Interviewer: The target is a polyketide cyclase from Pseudomonas taetrolens.

Target sequence: MSTEQTASAETHDLIISRVLNASRAALWQAWSEPERLREWWCPKPWTTEVLAFDLQPGGAFHTLMSGPDGQTSDNPGSFLHVIPQSCLVVTSMLTAGWRPATPWLGFTAIITMTDEGTGCRYDVKVMHPDDATRERHEKMGFFEGWNCVIDQLEAFASKPR

Starting binder sequence: MSERERRFEEAREEVRRILSKKREAGKLNLSDERFEKAVDDVADLLLIMLEENPDKPAEEFFPYFAMMGVMLGSPNSGLVLEEIFRALARRLR

Predicted structure:
């Protein structure tokens, strides 16, 4: 019951649902403060630099990930919906100010946080424009990578201040 | 067998060759089952990248190599994906 993963060809979605051992407020803080987000956002030993972070609909969500041997991953994008401690919608298909983007692997992610017991149910639904894009994302290691990051988020958010 | 099927099999052979060498050298820690799945998935993904982007250099795909590295058991394995991409580009272009 605490972990569920689903791939759907009919809706072109990849879904993770987990109960995390951290409060909803702590998870939101880890997301909403870029100096905190950089600590968990990408699988170690990759590091994250937050190039732009404007937490509002149409605001920039732009990260640069750097690998241990000088590899870089530039990830421009934006927020579409923000409900504090409850819901975030982010996309790679628009950049700040609703500017269209054409990433090779385009997606929109809905992230929700709901109190459950002493923890928080953390749901991720990643939607794709077609099934071919969804399949590519899964084959690239979507579940492995996002679960790795969710583990890091949980560890970060569960620590005492 | 179609030309696309032939290119896929050639890509699979090259991917298997490189991943096998890396695993024998201790640079990949994959079970046999995960190894076979990785060979197929990497071959398919890299072939699609090459076919859809015939003139793009490996550097344009670093974001995707980073994610695929996690699939190979470590984010550090992105360098392996870059090596395979360059090998396939030389062979199939």

Designer: All the structures and outcomes here are computed by a structural model, so they are plausible but unverified by measurement.

Interviewer: The first trial is Y64F in the binder's third helix. Which way does affinity shift?

Designer: Downward; affinity likely drops. Binder Y64 lies against target W104, L105 and M140, and with phenylalanine the model finds no reliable binding position. Only the hydroxyl is removed, which suggests that this polar tip matters.

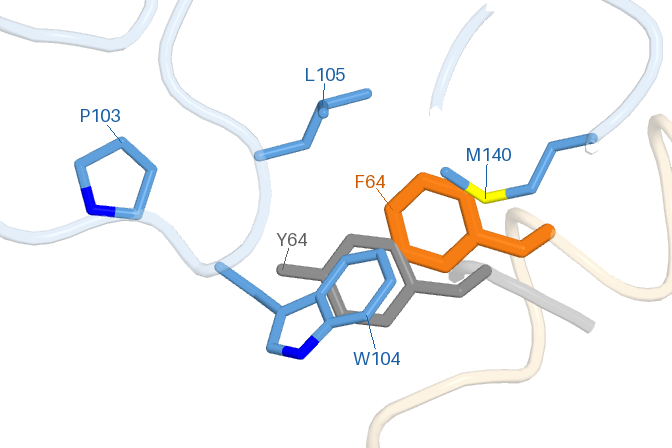
Y64F near target W104, L105 and M140, with the old side chain gray, the new one orange and target residues blue. Throughout, dashed lines are the polar contacts of just the one model drawn; the discussion ignores those that don't recur across predictions.

Interviewer: Does M67N, in the same helix, make a better binder?

Designer: No, it is predicted to make a worse one. The methionine rests against target H137 and M140, while the variant's placement is uncertain. A short, polar asparagine probably cannot replace that long, greasy side chain.

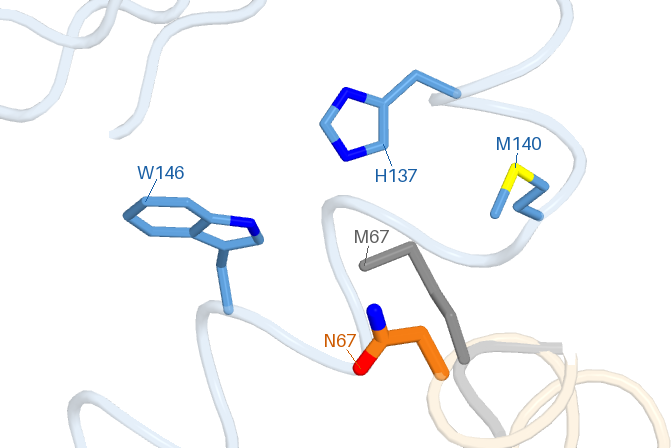
M67N with target H137, M140 and W146.

Interviewer: Weaker or stronger with R34K/E52A/A66N?

Designer: Weaker, by prediction. Binder R34 has no consistent target contact, but E52 hydrogen-bonds to target W104 and forms a salt bridge with R136, and A66 touches target W46. Alanine cannot make those polar bonds, and asparagine may suit the tryptophan poorly. The variant cannot be placed reliably, and no single change can be blamed.

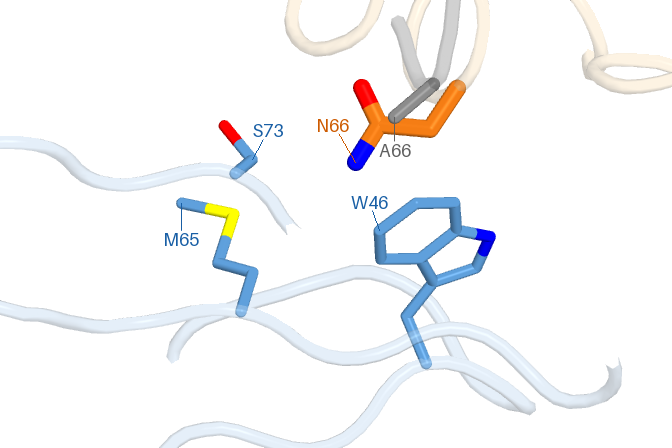
A66N with target W46, M65 and S73.

Interviewer: Say we put D41N/I48D into the second helix. Gain, loss or no real change?

Designer: A predicted gain, and this becomes the current lead. Binder I48 only grazes target W104 and R136, whereas aspartate forms a salt bridge with R136. N41 also sits closer against target K139 than D41 does, though binder M68 loses its backbone hydrogen bond to target M140. Pairing an acid with the arginine is a plausible reason, but the two changes share the result.

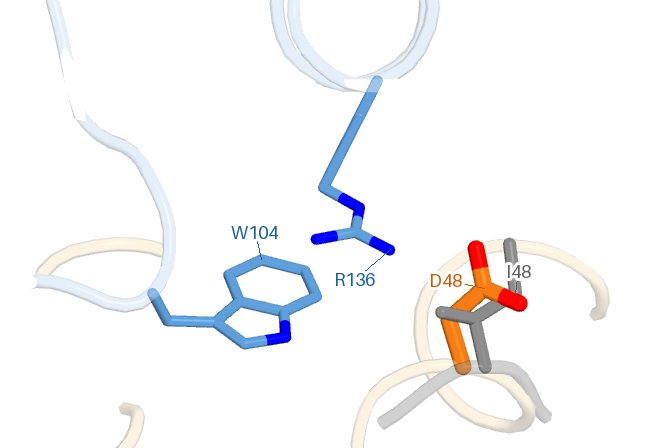
I48D with target W104 and R136.

Interviewer: Should I prioritize Y64L?

Designer: No; binding is expected to fall. In the current lead, Y64 hydrogen-bonds to the backbone of target W104 and L105. Leucine still touches W104 and M140, but gives up those bonds and the L105 contact. Binder M68 regains its bond to target M140, while binder M71 slips off that residue. Like phenylalanine, leucine lacks the hydroxyl this site appears to favor.

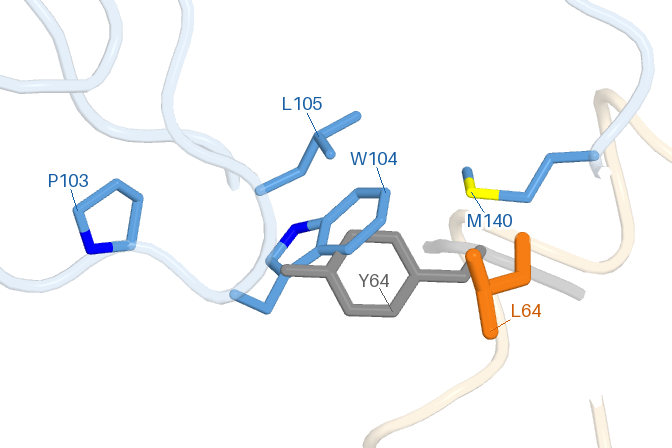
Y64L with target W104, L105 and M140.

Interviewer: If P63L were the only difference from the current lead, would binding stay the same?

Designer: No, it is predicted to increase greatly, so P63L is carried forward. The proline touches target S73, while leucine reaches target M65, a better hydrophobic partner. Removing proline may also let the third helix settle more comfortably. The gain comes even though binder Y64 loses its bond to the backbone of target W104.

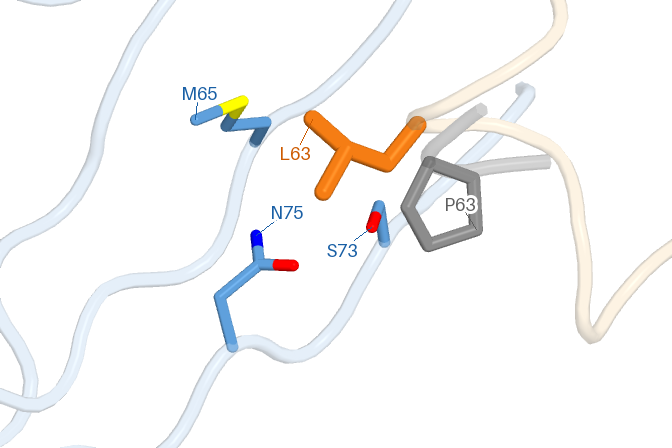
P63L with target M65, S73 and N75.

Interviewer: In which direction does N41Y/M67Y move affinity?

Designer: Sharply downward, most likely. In the current lead, N41 touches target K139 and M67 lies over target M140 and G141. With both tyrosines, no dependable complex emerges. A rigid ring may not fit where a flexible methionine does, but N41Y could also be responsible.

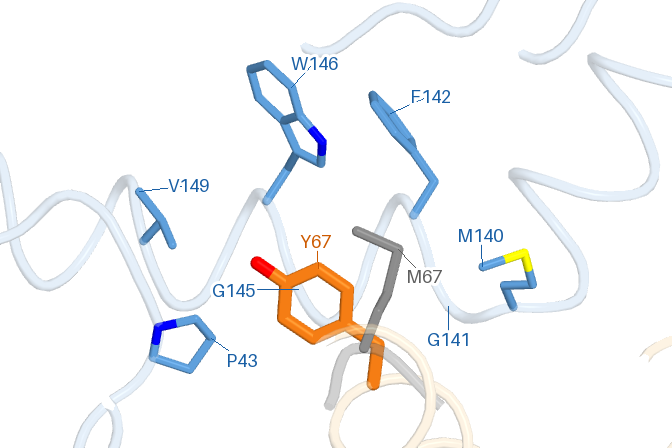
M67Y with target M140, G141, F142 and W146.

Interviewer: Is the binder any better with D44E/V70N?

Designer: No, the prediction is much worse. Binder D44 forms a salt bridge with target K139, and V70 nestles against target P43, E144 and G145. Glutamate keeps the charge, whereas asparagine puts a polar group into a close-fitting spot. That makes V70N my suspect, though the variant's position is uncertain and this trial cannot separate the two.

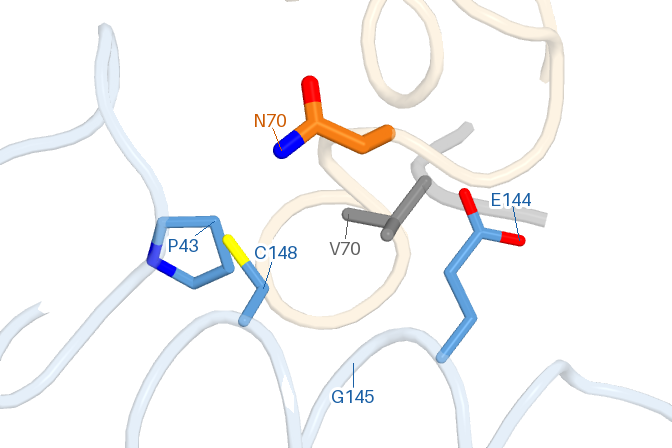
V70N with target P43, E144, G145 and C148.

Interviewer: And L45V in the second helix: weaker or stronger?

Designer: Stronger in the model, and it joins the current lead. Leucine and valine both contact target R136, K139 and M140, so the contacts do not explain the gain. Perhaps the smaller side chain fits more easily among those long ones.

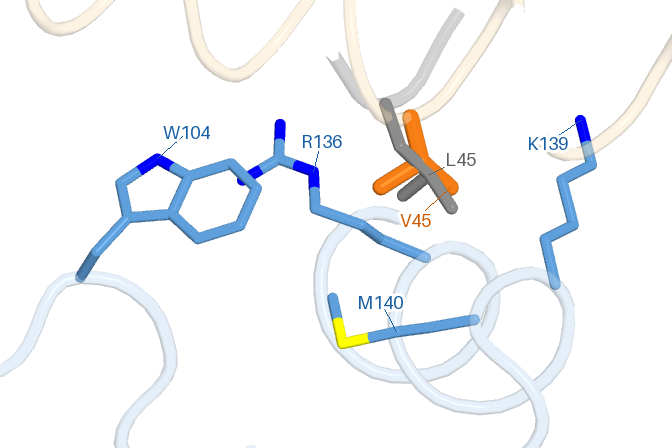
L45V with target R136, K139 and M140.

Interviewer: Say we make D44E by itself. Gain, loss or no real change?

Designer: No real change is predicted, so D44 stays. Glutamate keeps the salt bridge to target K139 and adds some packing against it. Either acid seems to serve, which points more firmly to V70N as the problem in the earlier pair.

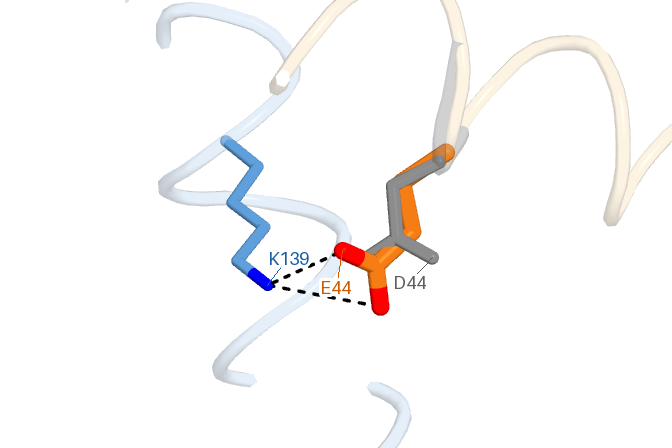
D44E with target K139.

Interviewer: Should A66L be a priority?

Designer: Not particularly; predicted binding is about the same, and the current lead stands. Alanine touches target W46, and leucine extends to target P43 as well. There seems to be room for a larger hydrophobic side chain, but filling it brings no clear benefit here.

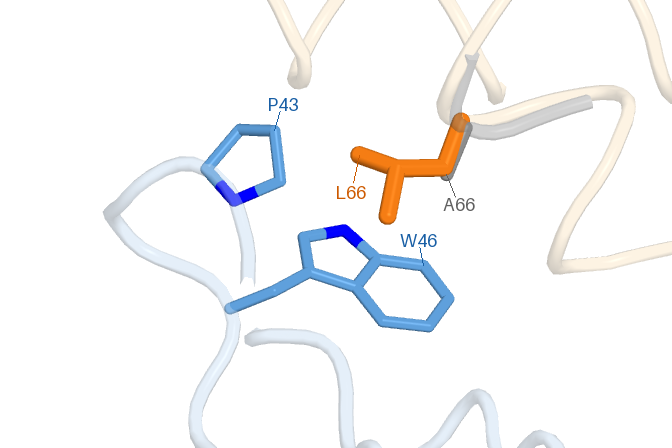
A66L with target P43 and W46.

Interviewer: Would binding hold steady with Y64W/M67K/N76W?

Designer: No, it is expected to decrease steeply. The current lead has Y64 bonded to the backbone of target L105, M67 against target H137, M140 and G141, and N76, in a loop, on target P45. The variant has no trustworthy placement. Losing the hydroxyl, burying a charge or adding bulky rings could each hurt, and I cannot tell them apart.

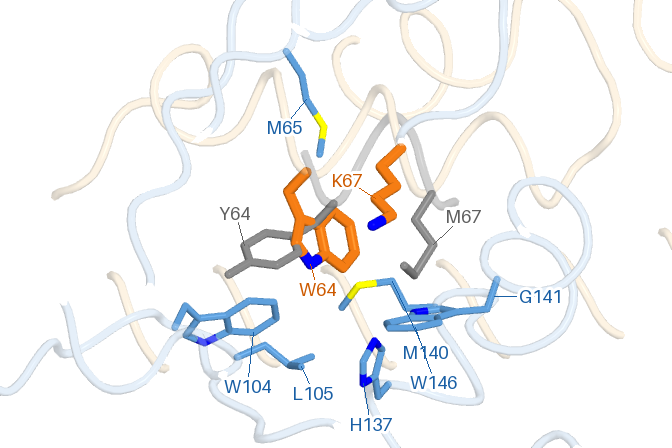
M67K and Y64W, with the variant laid onto the earlier design's pose, near target W104, L105, H137 and M140.

Interviewer: Which way does F62N, in the third helix, shift affinity?

Designer: Neither way; affinity is likely about the same, so the current lead is kept. Asparagine retains phenylalanine's contact with target Q71 and adds a hydrogen bond to the backbone of target T72. Binder P75 also reaches target W46. However, binder F61 leaves target W104, Y64 loses its bond to L105, and M67 leaves G141. The gains and losses may cancel.

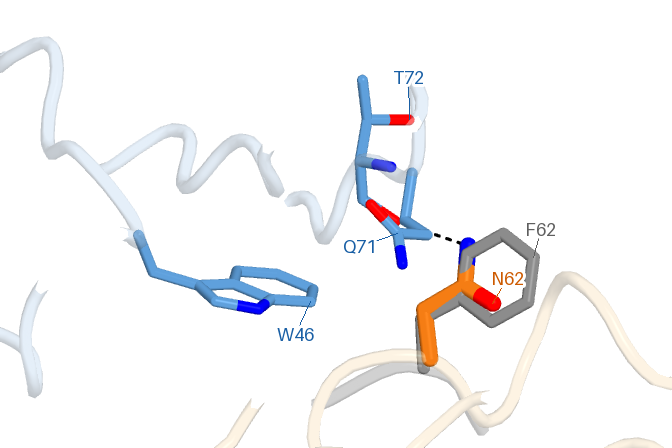
F62N with target W46, Q71 and T72.

Interviewer: Does P75F, in the loop after that helix, improve the binder?

Designer: No, modelled binding is worse. The proline sits against target P43, while phenylalanine only brushes target P45. Binder L63 picks up target W46 and S73, but F61, Y64 and M67 lose the same contacts as with F62N. Since those losses are tolerated there, the likelier cause is the missing proline, which may both shape the loop and fit against P43.

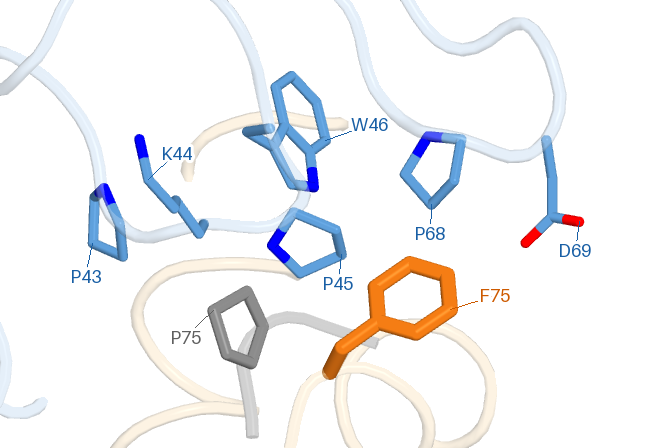
P75F with target P43, K44, P45 and W46.

Interviewer: Weaker or stronger with F62Y?

Designer: Neither, according to the prediction, and it is not adopted. Both rings rest on target Q71, and the added hydroxyl finds no bonding partner on the target. Elsewhere, binder D44 packs more closely on target K139. With asparagine also tolerated, position 62 looks permissive.

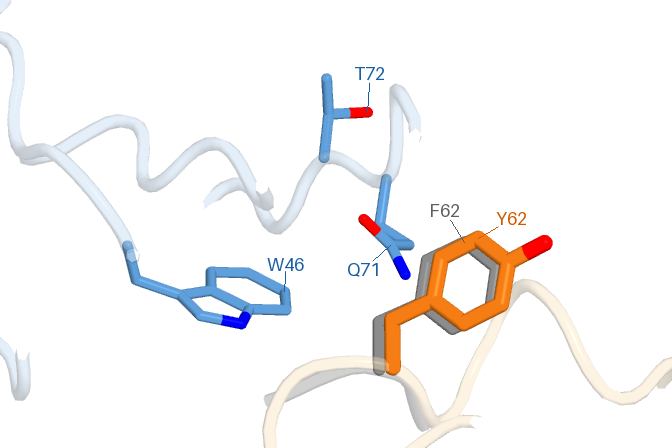
F62Y with target W46, Q71 and T72.

Interviewer: Suppose we introduce E52R/F61Y. Gain or loss, if either?

Designer: A large predicted loss. Binder E52 bonds to target W104 and pairs with R136, whereas arginine loses both interactions and brings a positive charge close to R136. Binder D48 also loses its packing on R136, and M67 leaves target M140 and G141, although L63 gains target S73. Y61 touches target W104 just as F61 does, so charge repulsion is the likelier cause, though it is not isolated.

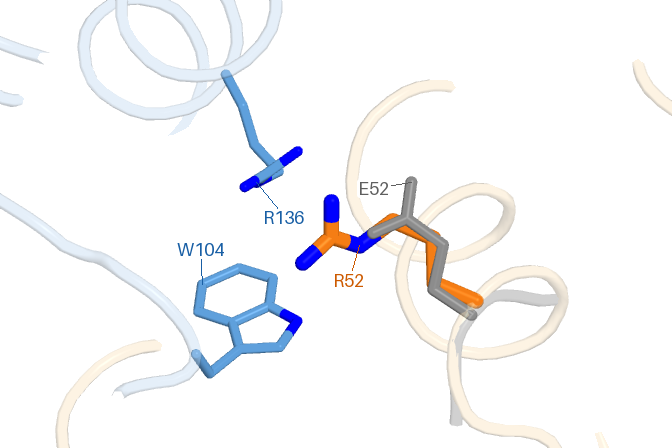
E52R with target W104 and R136.

Interviewer: Should I prioritize F62N/A66L/G78T?

Designer: Yes; binding is predicted to rise, and all three enter the current lead. N62 trades contact with target Q71 for a hydrogen bond to the backbone of T72, and L66 covers target P43 as well as W46. In the fourth helix, G78 has no lasting contact, but threonine reaches target W46. Binder F61 loses target W104. The first two changes are each neutral alone, so the gain may come from G78T or from the combination.

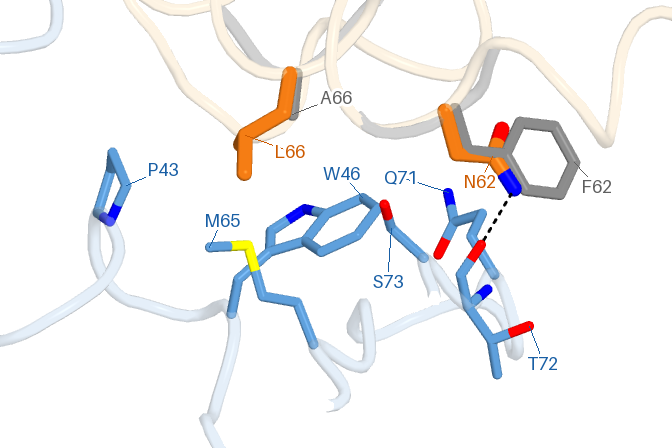
F62N and A66L with target P43, W46, Q71 and T72.

Interviewer: If N41D/L63P were the only difference, would binding remain the same?

Designer: No, it is predicted to fall a long way. Position 41 touches target K139 with either residue, but proline abandons target M65 for S73 and W104. Binder M49 and E52 lose their hold on target W104, Y64 switches its backbone bond from L105 to W104, and N62 gains target Q71. Given the large predicted benefit of P63L alone, reversing it probably accounts for much of the loss.

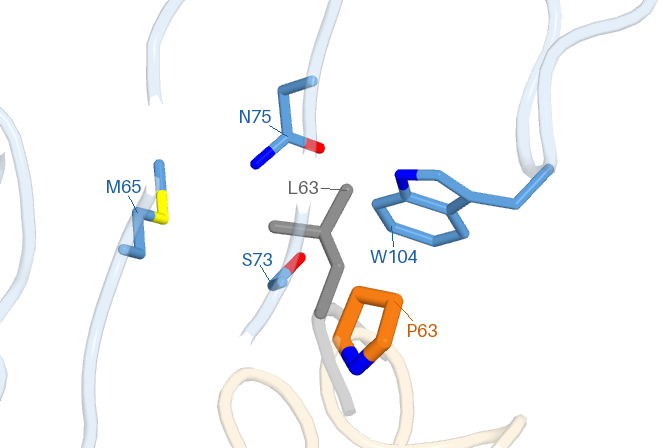
L63P with target M65, S73, N75 and W104.

Interviewer: Which design comes out best overall?

Designer: The one carrying D41N/L45V/I48D/F62N/P63L/A66L/G78T. It is predicted to bind far better than the starting binder, and its modelled interface is confident.

Final binder sequence: MSERERRFEEAREEVRRILSKKREAGKLNLSDERFEKAVDNVADVLLDMLEENPDKPAEEFNLYFLMMGVMLGSPNSTLVLEEIFRALARRLR

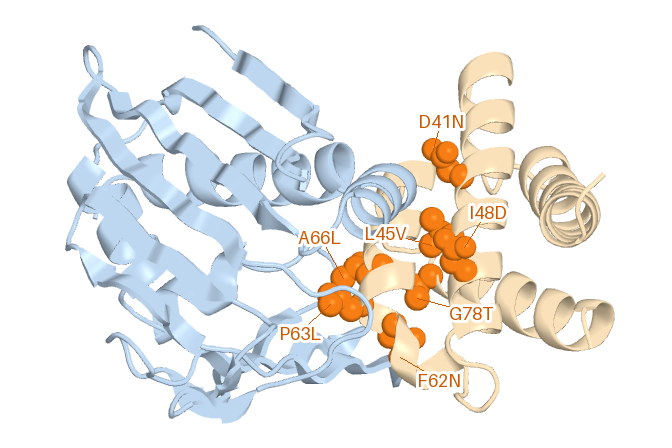
The whole final complex, with the target pale blue, the binder pale orange and the side chains that differ from the start as orange spheres.

Interviewer: What does this target want from a binder?

Designer: The predictions favor an acidic second helix facing the target's positive charges. Binder D48 and E52 pair with target R136, and E52 also bonds to W104. Either acid at position 44 pairs with target K139. Among these, valine is preferred to leucine at position 45.

On the third helix, they favor close, mostly hydrophobic packing: leucine at 63 against target M65, methionine at 67 over target H137 through F142, and valine at 70 against target P43 and G145. Binder M68 and M71 add cover over target M140. Position 64 favors tyrosine, whose ring lies on target W104 and L105 while its hydroxyl can reach the backbone.

Around target P43 and W46, they favor keeping binder P75 and adding L66 and T78, with those two improving the prediction only as a set with N62. Position 62 itself accepts aromatic or small polar side chains.

The predictions argue against proline at 63, removing the hydroxyl at 64, asparagine at 67 and phenylalanine at 75. On weaker evidence from combined changes, they also discourage a positive charge near target R136, a polar side chain at 70, and bulky or charged replacements for M67.